Designing a helical minibinder for a bacterial response regulatory domain-containing protein

Target sequence: MKTLVVDDEKKIADVLAQRLVLRGFDATPVYDGGTALSLLGKGSFDSMILDLRLPDIDGIEVLRKTLEAFPHMRVVILSGHANDQDFKTCLELGAIACFHKPGKISELQAALTQSSENKNASH

Starting binder, 68 residues: NEEEEERQRILRELDRALDRLEEEYDYFKRELERQGASQEVREALERAYRRAWSILEDLFAEVLRRAQ

Predicted starting complex, target first:
């Protein structure tokens, strides 16, 4: 699964991406919204983990642009400072889940691969 | 290859350490709720967890950087 990890805190992005790689993901860290949108346009990403606080572009705007261009992209929000209204807005725009940092890797992984079909797939 | 294999072993151990830290935090959080612990005590657990997380994350990042 090809996943973009977007966070301006380089340590957080790099560590999270590598933890996903250890779990079989093809994860790429990036550190601002402009680079994220550029890579999405060039690559075939299946999913994105997105921090809302970015140095160049509002993360909610990155989410909106991403889903306009790639309506099937699975976007998970991971933020240290978002309030309830920010998370509501992201879900309304089409993010599949929102978590507070540092986030549980198992919950992130489940959301990215996800699925609700996980519940009743064999019945 | 040998250096890369050792680096990957260290990264897996640090990843496991972060997983274990999360499990211990969940356990103690449940215990504090069961015992009716005060808000102050619950907040102290949260602060300790975040500090421990940051230390392990820094070490993980350092191992990543050295391989570069």
């Amino acid at each position: 699964m090809k996943t973009l990890v977007v966070d301006d805190e380089k340590k957080i992005a790099d560590v999270l991406a590598q933890r996903l790689v250890l779990r079989g993901f093809d994860a790429t860290p990036v550190y601002d919204g402009g680079t994220a949108l550029s890579l999405l346009g060039k690559g075939s990403f299946d999913s994105m983990i997105l921090d809302l606080r970015l140095p160049d572009i509002d993360g909610i705007e990155v989410l909106r642009k991403t889903l306009e261009a790639f309506p099937h992209m699975r976007v998970v929000i991971l933020s240290g400072h978002a309030n309830d209204q920010d998370f509501k807005t992201c879900l309304e725009l089409g993010a599949i889940a929102c978590f507070h940092k540092p986030g549980k890797i198992s919950e992130l992984q489940a959301a990215l691969t996800q699925s609700s079909e996980n519940k009743n797939a064999s019945h | 290859n040998e250096e890369e294999e050792e680096r990957q072993r260290i990264l897996r151990e640090l990843d496991r350490a972060l997983d274990r830290l999360e499990e211990e935090y969940d356990y103690f959080k449940r215990e504090l709720e069961r015992q009716g612990a005060s808000q102050e005590v619950r907040e102290a657990l949260e602060r300790a967890y975040r500090r421990a997380w940051s230390i392990l994350e820094d070490l993980f990042a350092e191992v990543l950087r050295r391989a570069q």

The site on the target combines a helical face, running from Lys11 to Arg23, with a loop from Lys101 to Lys104 and the start of the helix that follows. It mixes positive charges with nonpolar side chains such as Val15, Leu22 and Pro102, and the binder lays two helices against it. All structures and all gains, losses and neutral effects here are computed estimates, not measurements.

Each step makes swaps in the parent, meaning the best design so far, and is compared with it. Swaps are always in the binder.

1. Binder Arg12, in the first helix, grazes target Leu22, while Arg50, in the second, hydrogen-bonds to the backbone of target Lys101. How would you describe the predicted impact of R12Q and R50Q on binding? Negligible, most likely. Gln12 still grazes Leu22, and Gln50 only brushes target Lys101 and Pro102, so the backbone bond seems dispensable.

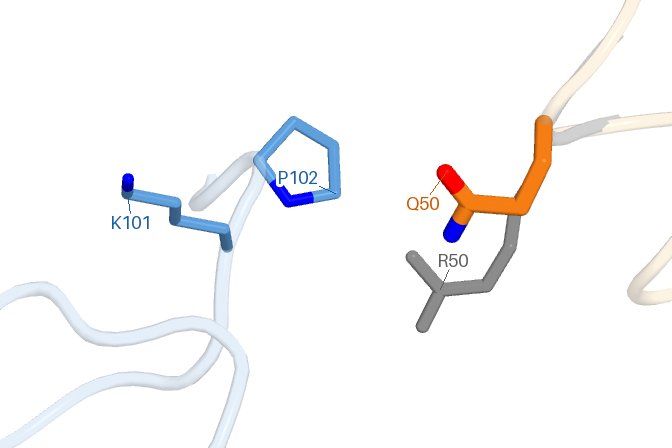
R50Q beside target Lys101 and Pro102, with the old side chain gray, the new one orange and target residues blue. Only one of the repeated predictions is pictured each time, with dashes for its possible hydrogen bonds; the text goes by what most predictions agree on, which may be fewer bonds.

2. In the binder's second helix, Phe60 rests on target Val15, Gln18 and Arg19, and Leu64 on target Asp14 and Gln18. What would you expect F60D and L64N to do to binding strength? Probably weaken it greatly. Both new residues hydrogen-bond to Gln18 and Asp60 still meets Val15, but neighboring binder Glu57 and Ala61 lose packing. Polar bonds may be poor compensation for nonpolar cover here.

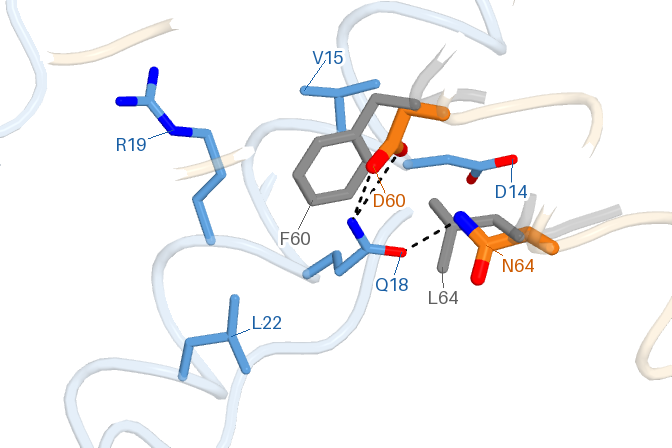
F60D and L64N with target Asp14, Val15, Gln18, Arg19 and Leu22.

3. Binder Glu22, in the first helix, lies against target Lys104, and Phe60 covers target Val15, Gln18 and Arg19. Do E22Y and F60A leave the target held more firmly in the model? No, about as firmly. Ala60 keeps only Val15, Tyr22 spreads over target Gly103 and Lys104, and binder Asp26 loses its salt bridge to Lys104. Either the Phe60 ring is expendable or the tyrosine offsets its loss.

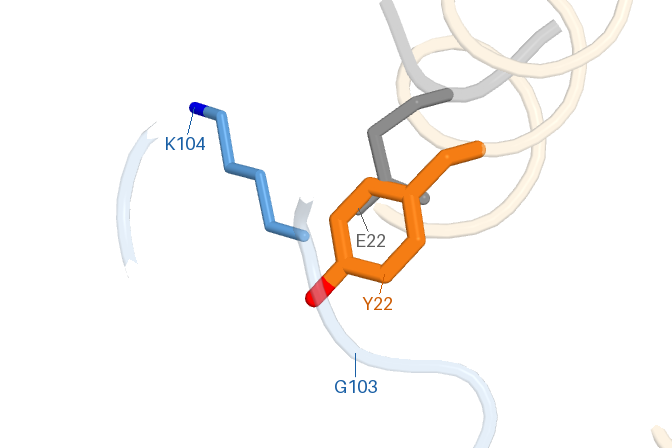
E22Y with target Gly103 and Lys104.

4. Binder Arg12 skims target Leu22, while Asp15, a turn along, touches Leu22 and forms salt bridges with target Arg19 and Arg23. Is it true that R12E and D15M would impair predicted recognition? True, and severely. Glu12 still skims Leu22, and Met15 leans on Leu22 and Arg23 but cannot pair with their neighborhood's positive charge. The lost salt bridges are the likelier cause, though the swaps are not separated.

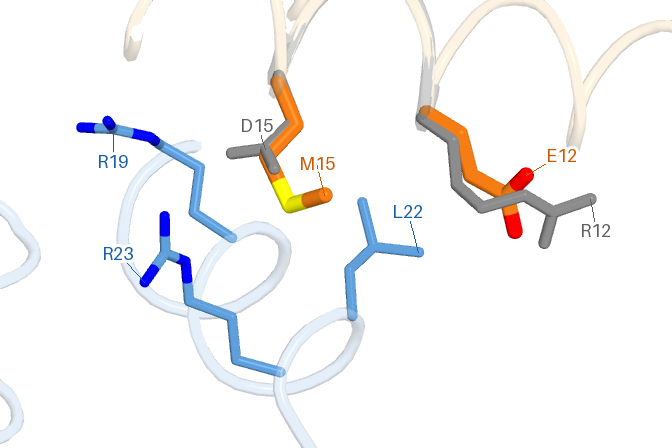
D15M and R12E with target Arg19, Leu22 and Arg23.

5. Binder Asp19, in the first helix, also pairs with target Arg19 and Arg23, and Tyr49, in the second, sits on target Pro102. Are D19E and Y49G a predicted upgrade for binding? No, a sideways move. The longer Glu19 keeps Arg23, gives up Arg19 and reaches target Ile105, while Gly49 makes no lasting contact. A gain and a loss could be cancelling.

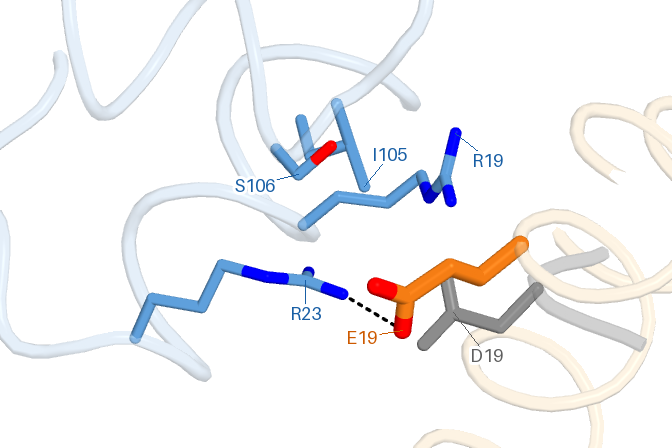
D19E with target Arg19, Arg23, Ile105 and Ser106.

6. Binder Phe60 and Leu64 together cover the target helix between Asp14 and Arg19. What is the predicted impact of F60S and L64A on binding? Strongly negative, most likely. Ser60 retains just Val15, and Ala64 scarcely reaches target Gln18. Shrinking both side chains probably leaves this surface poorly covered.

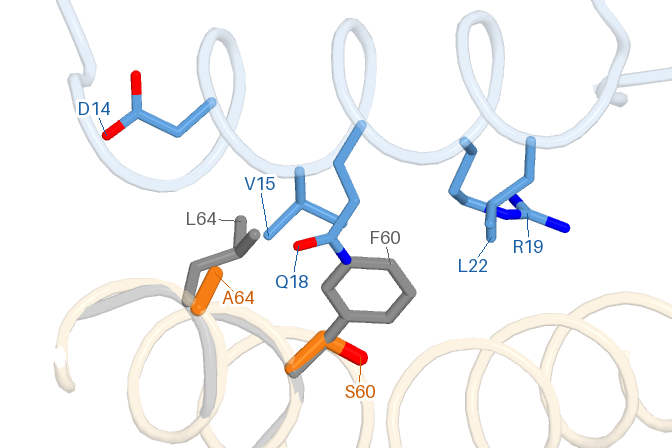
F60S and L64A with target Asp14, Val15, Gln18, Arg19 and Leu22.

7. Binder Gln8, early in the first helix, brushes target Gln18 and Leu22, while Ile55, in the second, has no regular contact. What should Q8I and I55E do to predicted binding strength? Probably nothing. Ile8 brushes only Leu22 and Glu55 stays clear of the target, as suits peripheral positions. A new salt bridge from binder Glu57 to target Lys11 brings no evident benefit.

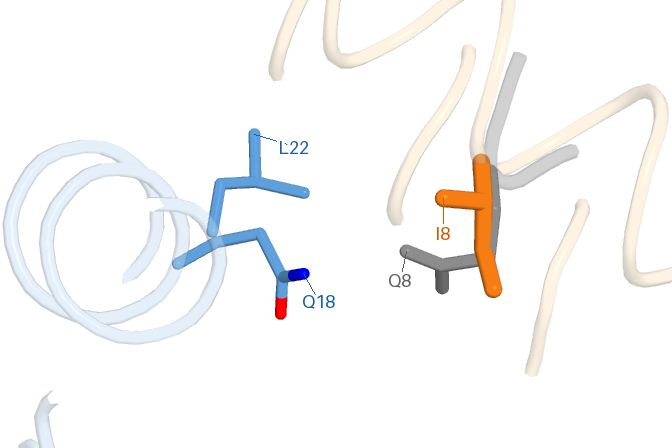
Q8I with target Gln18 and Leu22.

8. Binder Leu11, in the first helix, lightly touches target Gln18 and Leu22, and Leu64 lies on target Asp14 and Gln18. Would you expect a firmer hold with L11S and L64F? No, a far looser one is predicted. Ser11 settles against Leu22, and Phe64 keeps Gln18 but loses Asp14. The ring may fit less well than leucine, although the serine could also be responsible.

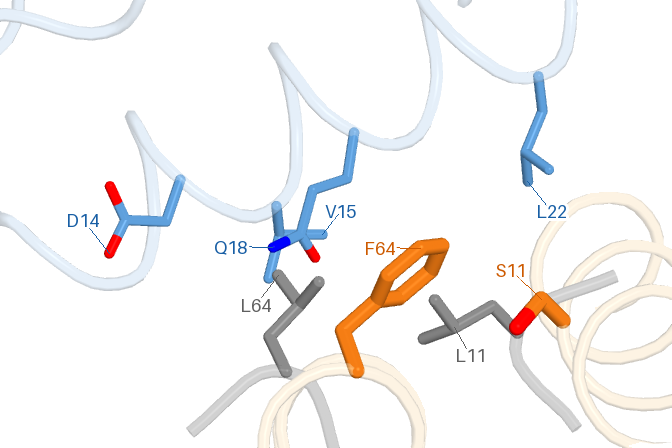
L64F and L11S with target Asp14, Val15, Gln18 and Leu22.

9. In the binder's second helix, Ser54 grazes target Lys11 and Asp58 forms a salt bridge with it. Would S54W and D58Y impair recognition in the model? No, it stays steady. Trp54 hardly meets the lysine, while Tyr58 lies against it. Lysine's long hydrocarbon stem may let ring packing stand in for charge pairing.

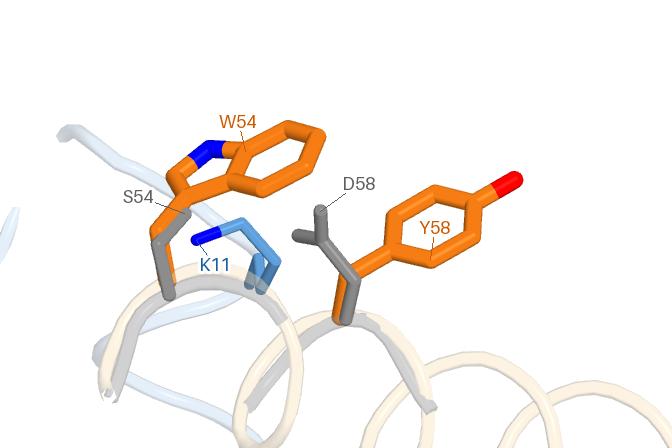
D58Y and S54W with target Lys11.

10. Binder Gln8 is at the fringe of target Gln18 and Leu22, and Phe60 contacts target Val15, Gln18 and Arg19. Do Q8Y and F60S upgrade predicted binding? No, they move it sideways. Tyr8 rests on Leu22, and Ser60 keeps only Val15. Since F60S also appears in step 6, the contrast points toward L64A as the trouble there, unless Tyr8 compensates here.

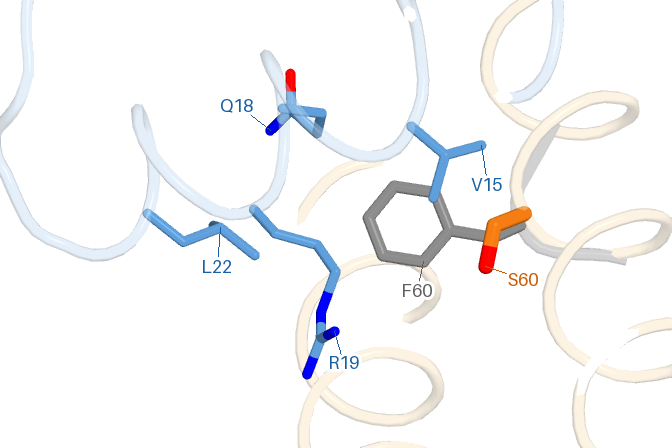
F60S with target Val15, Gln18, Arg19 and Leu22.

11. Binder Trp53, in the second helix, lies on target Pro102, and Phe60 spans target Val15, Gln18 and Arg19. How would W53I and F60K affect predicted binding? Very negatively, most likely. Ile53 retains Pro102. Lys60 touches Val15 and hydrogen-bonds to Gln18 but brings positive charge near Arg19, and binder Leu64 loses target Asp14. Repulsion is a plausible cause, given that small neutral residues can be tolerated at 60.

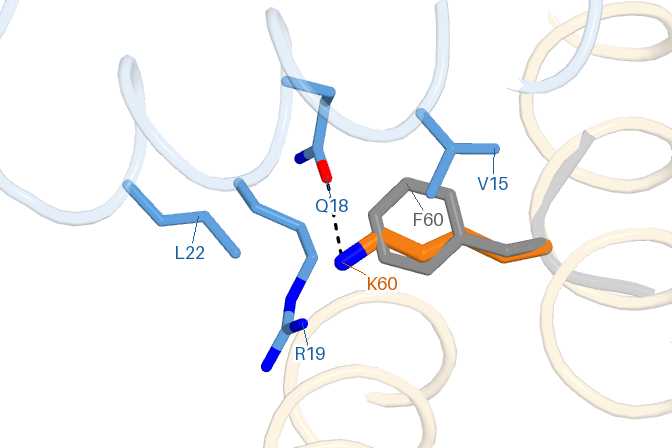
F60K with target Val15, Gln18, Arg19 and Leu22.

12. Binder Leu11 skims target Gln18 and Leu22, and Ser54 skims target Lys11. What would you expect L11P and S54H to do to binding strength? Probably nothing. Pro11 still skims Leu22, His54 drifts out of contact, and binder Gln8 gains a hydrogen bond to Gln18. Proline usually strains a helix, and the contacts do not explain its tolerance here.

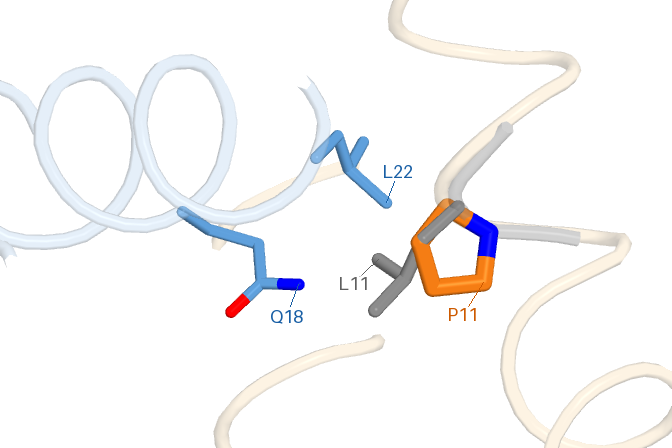
L11P with target Gln18 and Leu22.

13. Binder Asp15 pairs with target Arg19 and Arg23 and touches Leu22, while Leu64 meets target Asp14 and Gln18. Is the modelled hold firmer with D15F and L64Y? No, far less firm. The binder cannot be placed reliably, so its new contacts are unknown. Both positions also figure in earlier large losses, and either swap could be responsible.

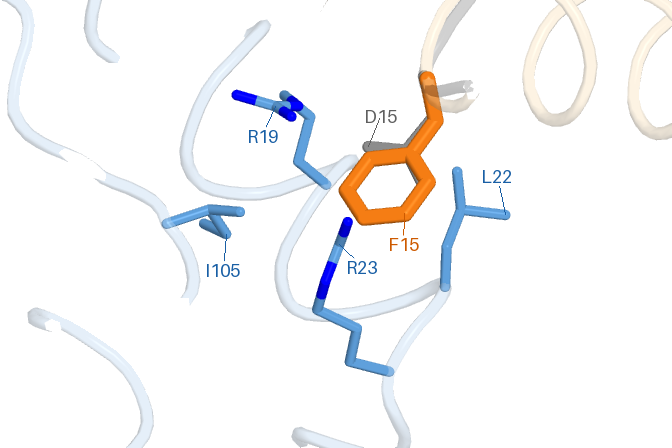
D15F, with the variant laid onto the parent's pose, beside target Arg19, Leu22, Arg23 and Ile105.

14. Binder Leu11 brushes target Gln18 and Leu22, a turn from where Asp15 engages target Arg19 and Arg23. Is it true that L11S and D15F would impair predicted recognition? True, and greatly. No trustworthy placement emerges. Every replacement of Asp15 accompanies a large drop, suggesting that its charge matters, but both designs carrying L11S also fare badly.

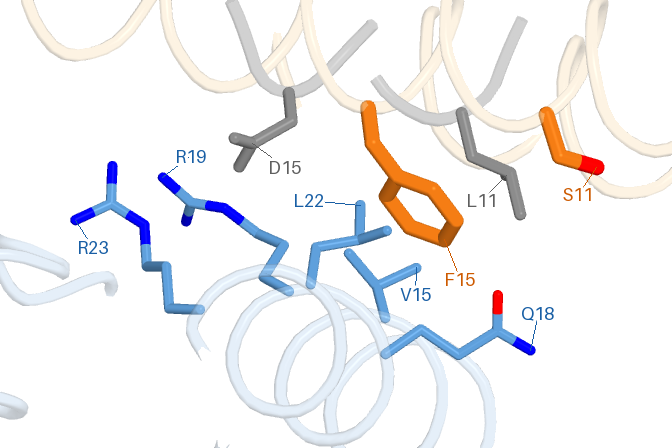
D15F and L11S with target Val15, Gln18, Arg19, Leu22 and Arg23.

15. Binder Leu18, in the first helix, leans on target Arg19, and Tyr49 on target Pro102. Are L18K and Y49V a predicted upgrade for binding? No, a downgrade. Lys18 still lies against Arg19, now with like charges close together, and Val49 loses the proline. As step 5 removes Tyr49 without a net loss, repulsion is the likelier explanation, though D19E may mask a cost there.

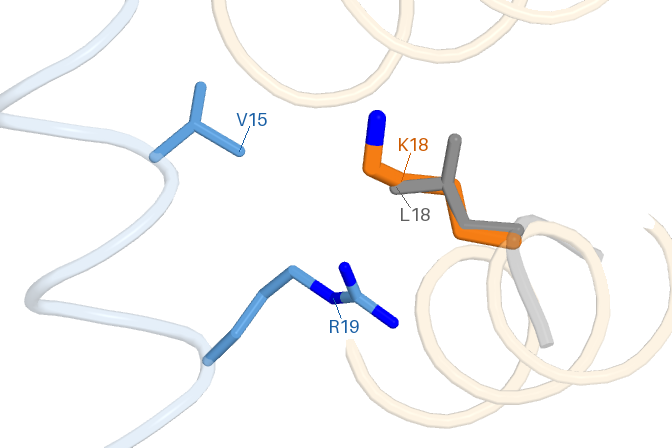
L18K with target Val15 and Arg19.

16. Binder Asp19 forms salt bridges with target Arg19 and Arg23, and Trp53 rests on target Pro102. What is the predicted impact of D19E and W53M on binding? Positive, most likely, and this design becomes the parent. Glu19 again pairs with Arg23 and reaches target Ile105, Met53 makes no steady contact, and binder Asp26 gains packing against target Lys104 while nearing the like-charged target Glu107. Glutamate's extra reach may help, but D19E brings no net gain alongside Y49G, so neither swap earns sole credit.

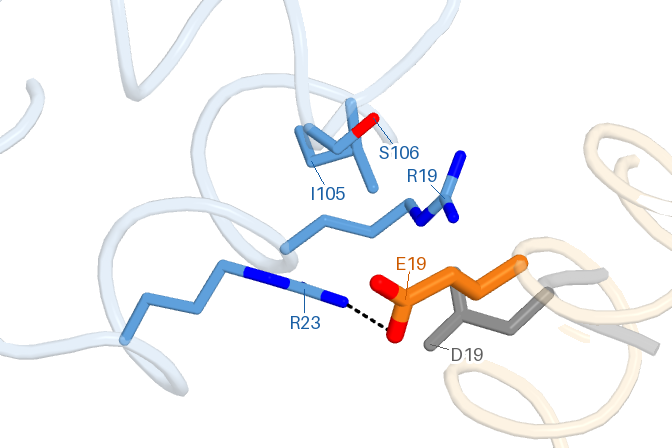
D19E with target Arg19, Arg23, Ile105 and Ser106.

17. In the new parent's second helix, neither Glu46 nor Met53 keeps contact with the target. What would you expect E46F and M53H to do to binding strength? Probably strengthen it, and both swaps carry forward. Phe46 grazes target Lys101 and Pro102, and His53 lies on Pro102. Binder Tyr49 gains a hydrogen bond to the backbone of target Gly103, while binder Arg50 loses its bond to Lys101. Rings often sit well against proline, so the pair may improve the fit around this loop.

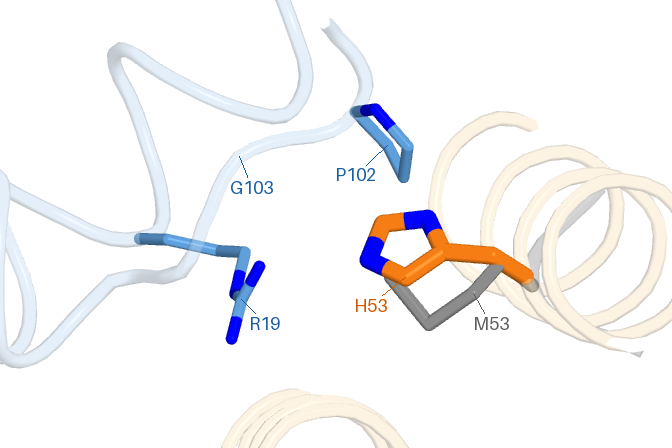
M53H with target Arg19, Pro102 and Gly103.

18. In the binder's first helix, Leu11 lightly touches target Gln18 and Leu22, and Arg20 has no lasting contact. Do L11I and R20A give a firmer predicted hold? No, about the same, so the parent stays. Ile11 sits more fully on Leu22 and Ala20 stays clear, but binder Phe60 loses Leu22 and Tyr49 loses its backbone bond. These small shifts appear to balance.

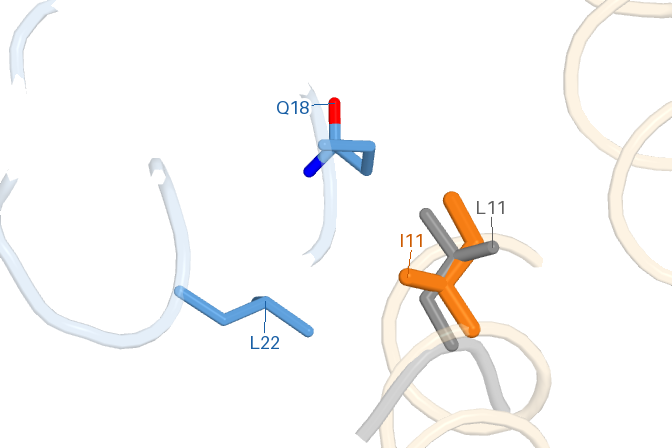
L11I with target Gln18 and Leu22.

The best design comes from step 17. It differs from the start by D19E, E46F and W53H, is predicted to bind better, and has a confidently modelled interface.

Final binder: NEEEEERQRILRELDRALERLEEEYDYFKRELERQGASQEVREALFRAYRRAHSILEDLFAEVLRRAQ

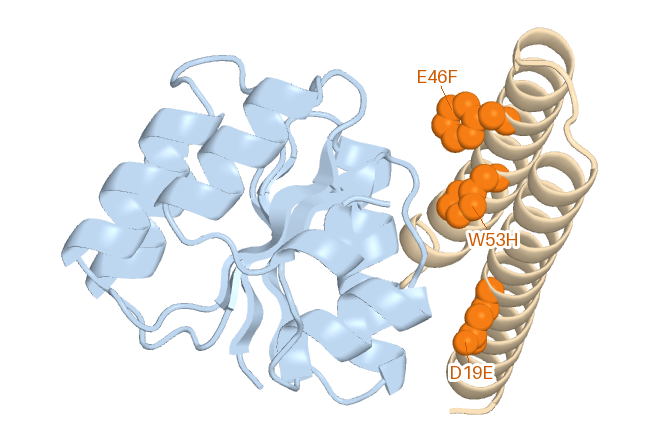
The whole final complex, with the target pale blue, the binder pale orange and side chains that differ from the start as orange spheres.

The predictions favor an acidic first helix facing the target's positive charges. Binder Asp15 pairs with target Arg19 and Arg23 and appears especially important, while Glu19 meets target Arg23 and Ile105. In the final model, binder Glu22 also pairs with target Arg19, and binder Glu23 and Asp26 with target Lys104.

Along the target helix, they favor leucine at binder 64, against target Asp14 and Gln18, and an uncharged residue at binder 60, over target Val15. Phenylalanine covers the most there, though alanine and serine are tolerated alongside a new tyrosine elsewhere. Around target Pro102, the favored set is binder Phe46, Tyr49 and His53. Target Lys11 appears to accept either an acid or a ring at binder 58.

The predictions argue against lysine at binder 18 or 60, near target Arg19, against nonpolar replacements for binder Asp15, against replacing binder Leu64, and possibly against serine at binder 11. Because every step pairs swaps, these preferences remain inferences.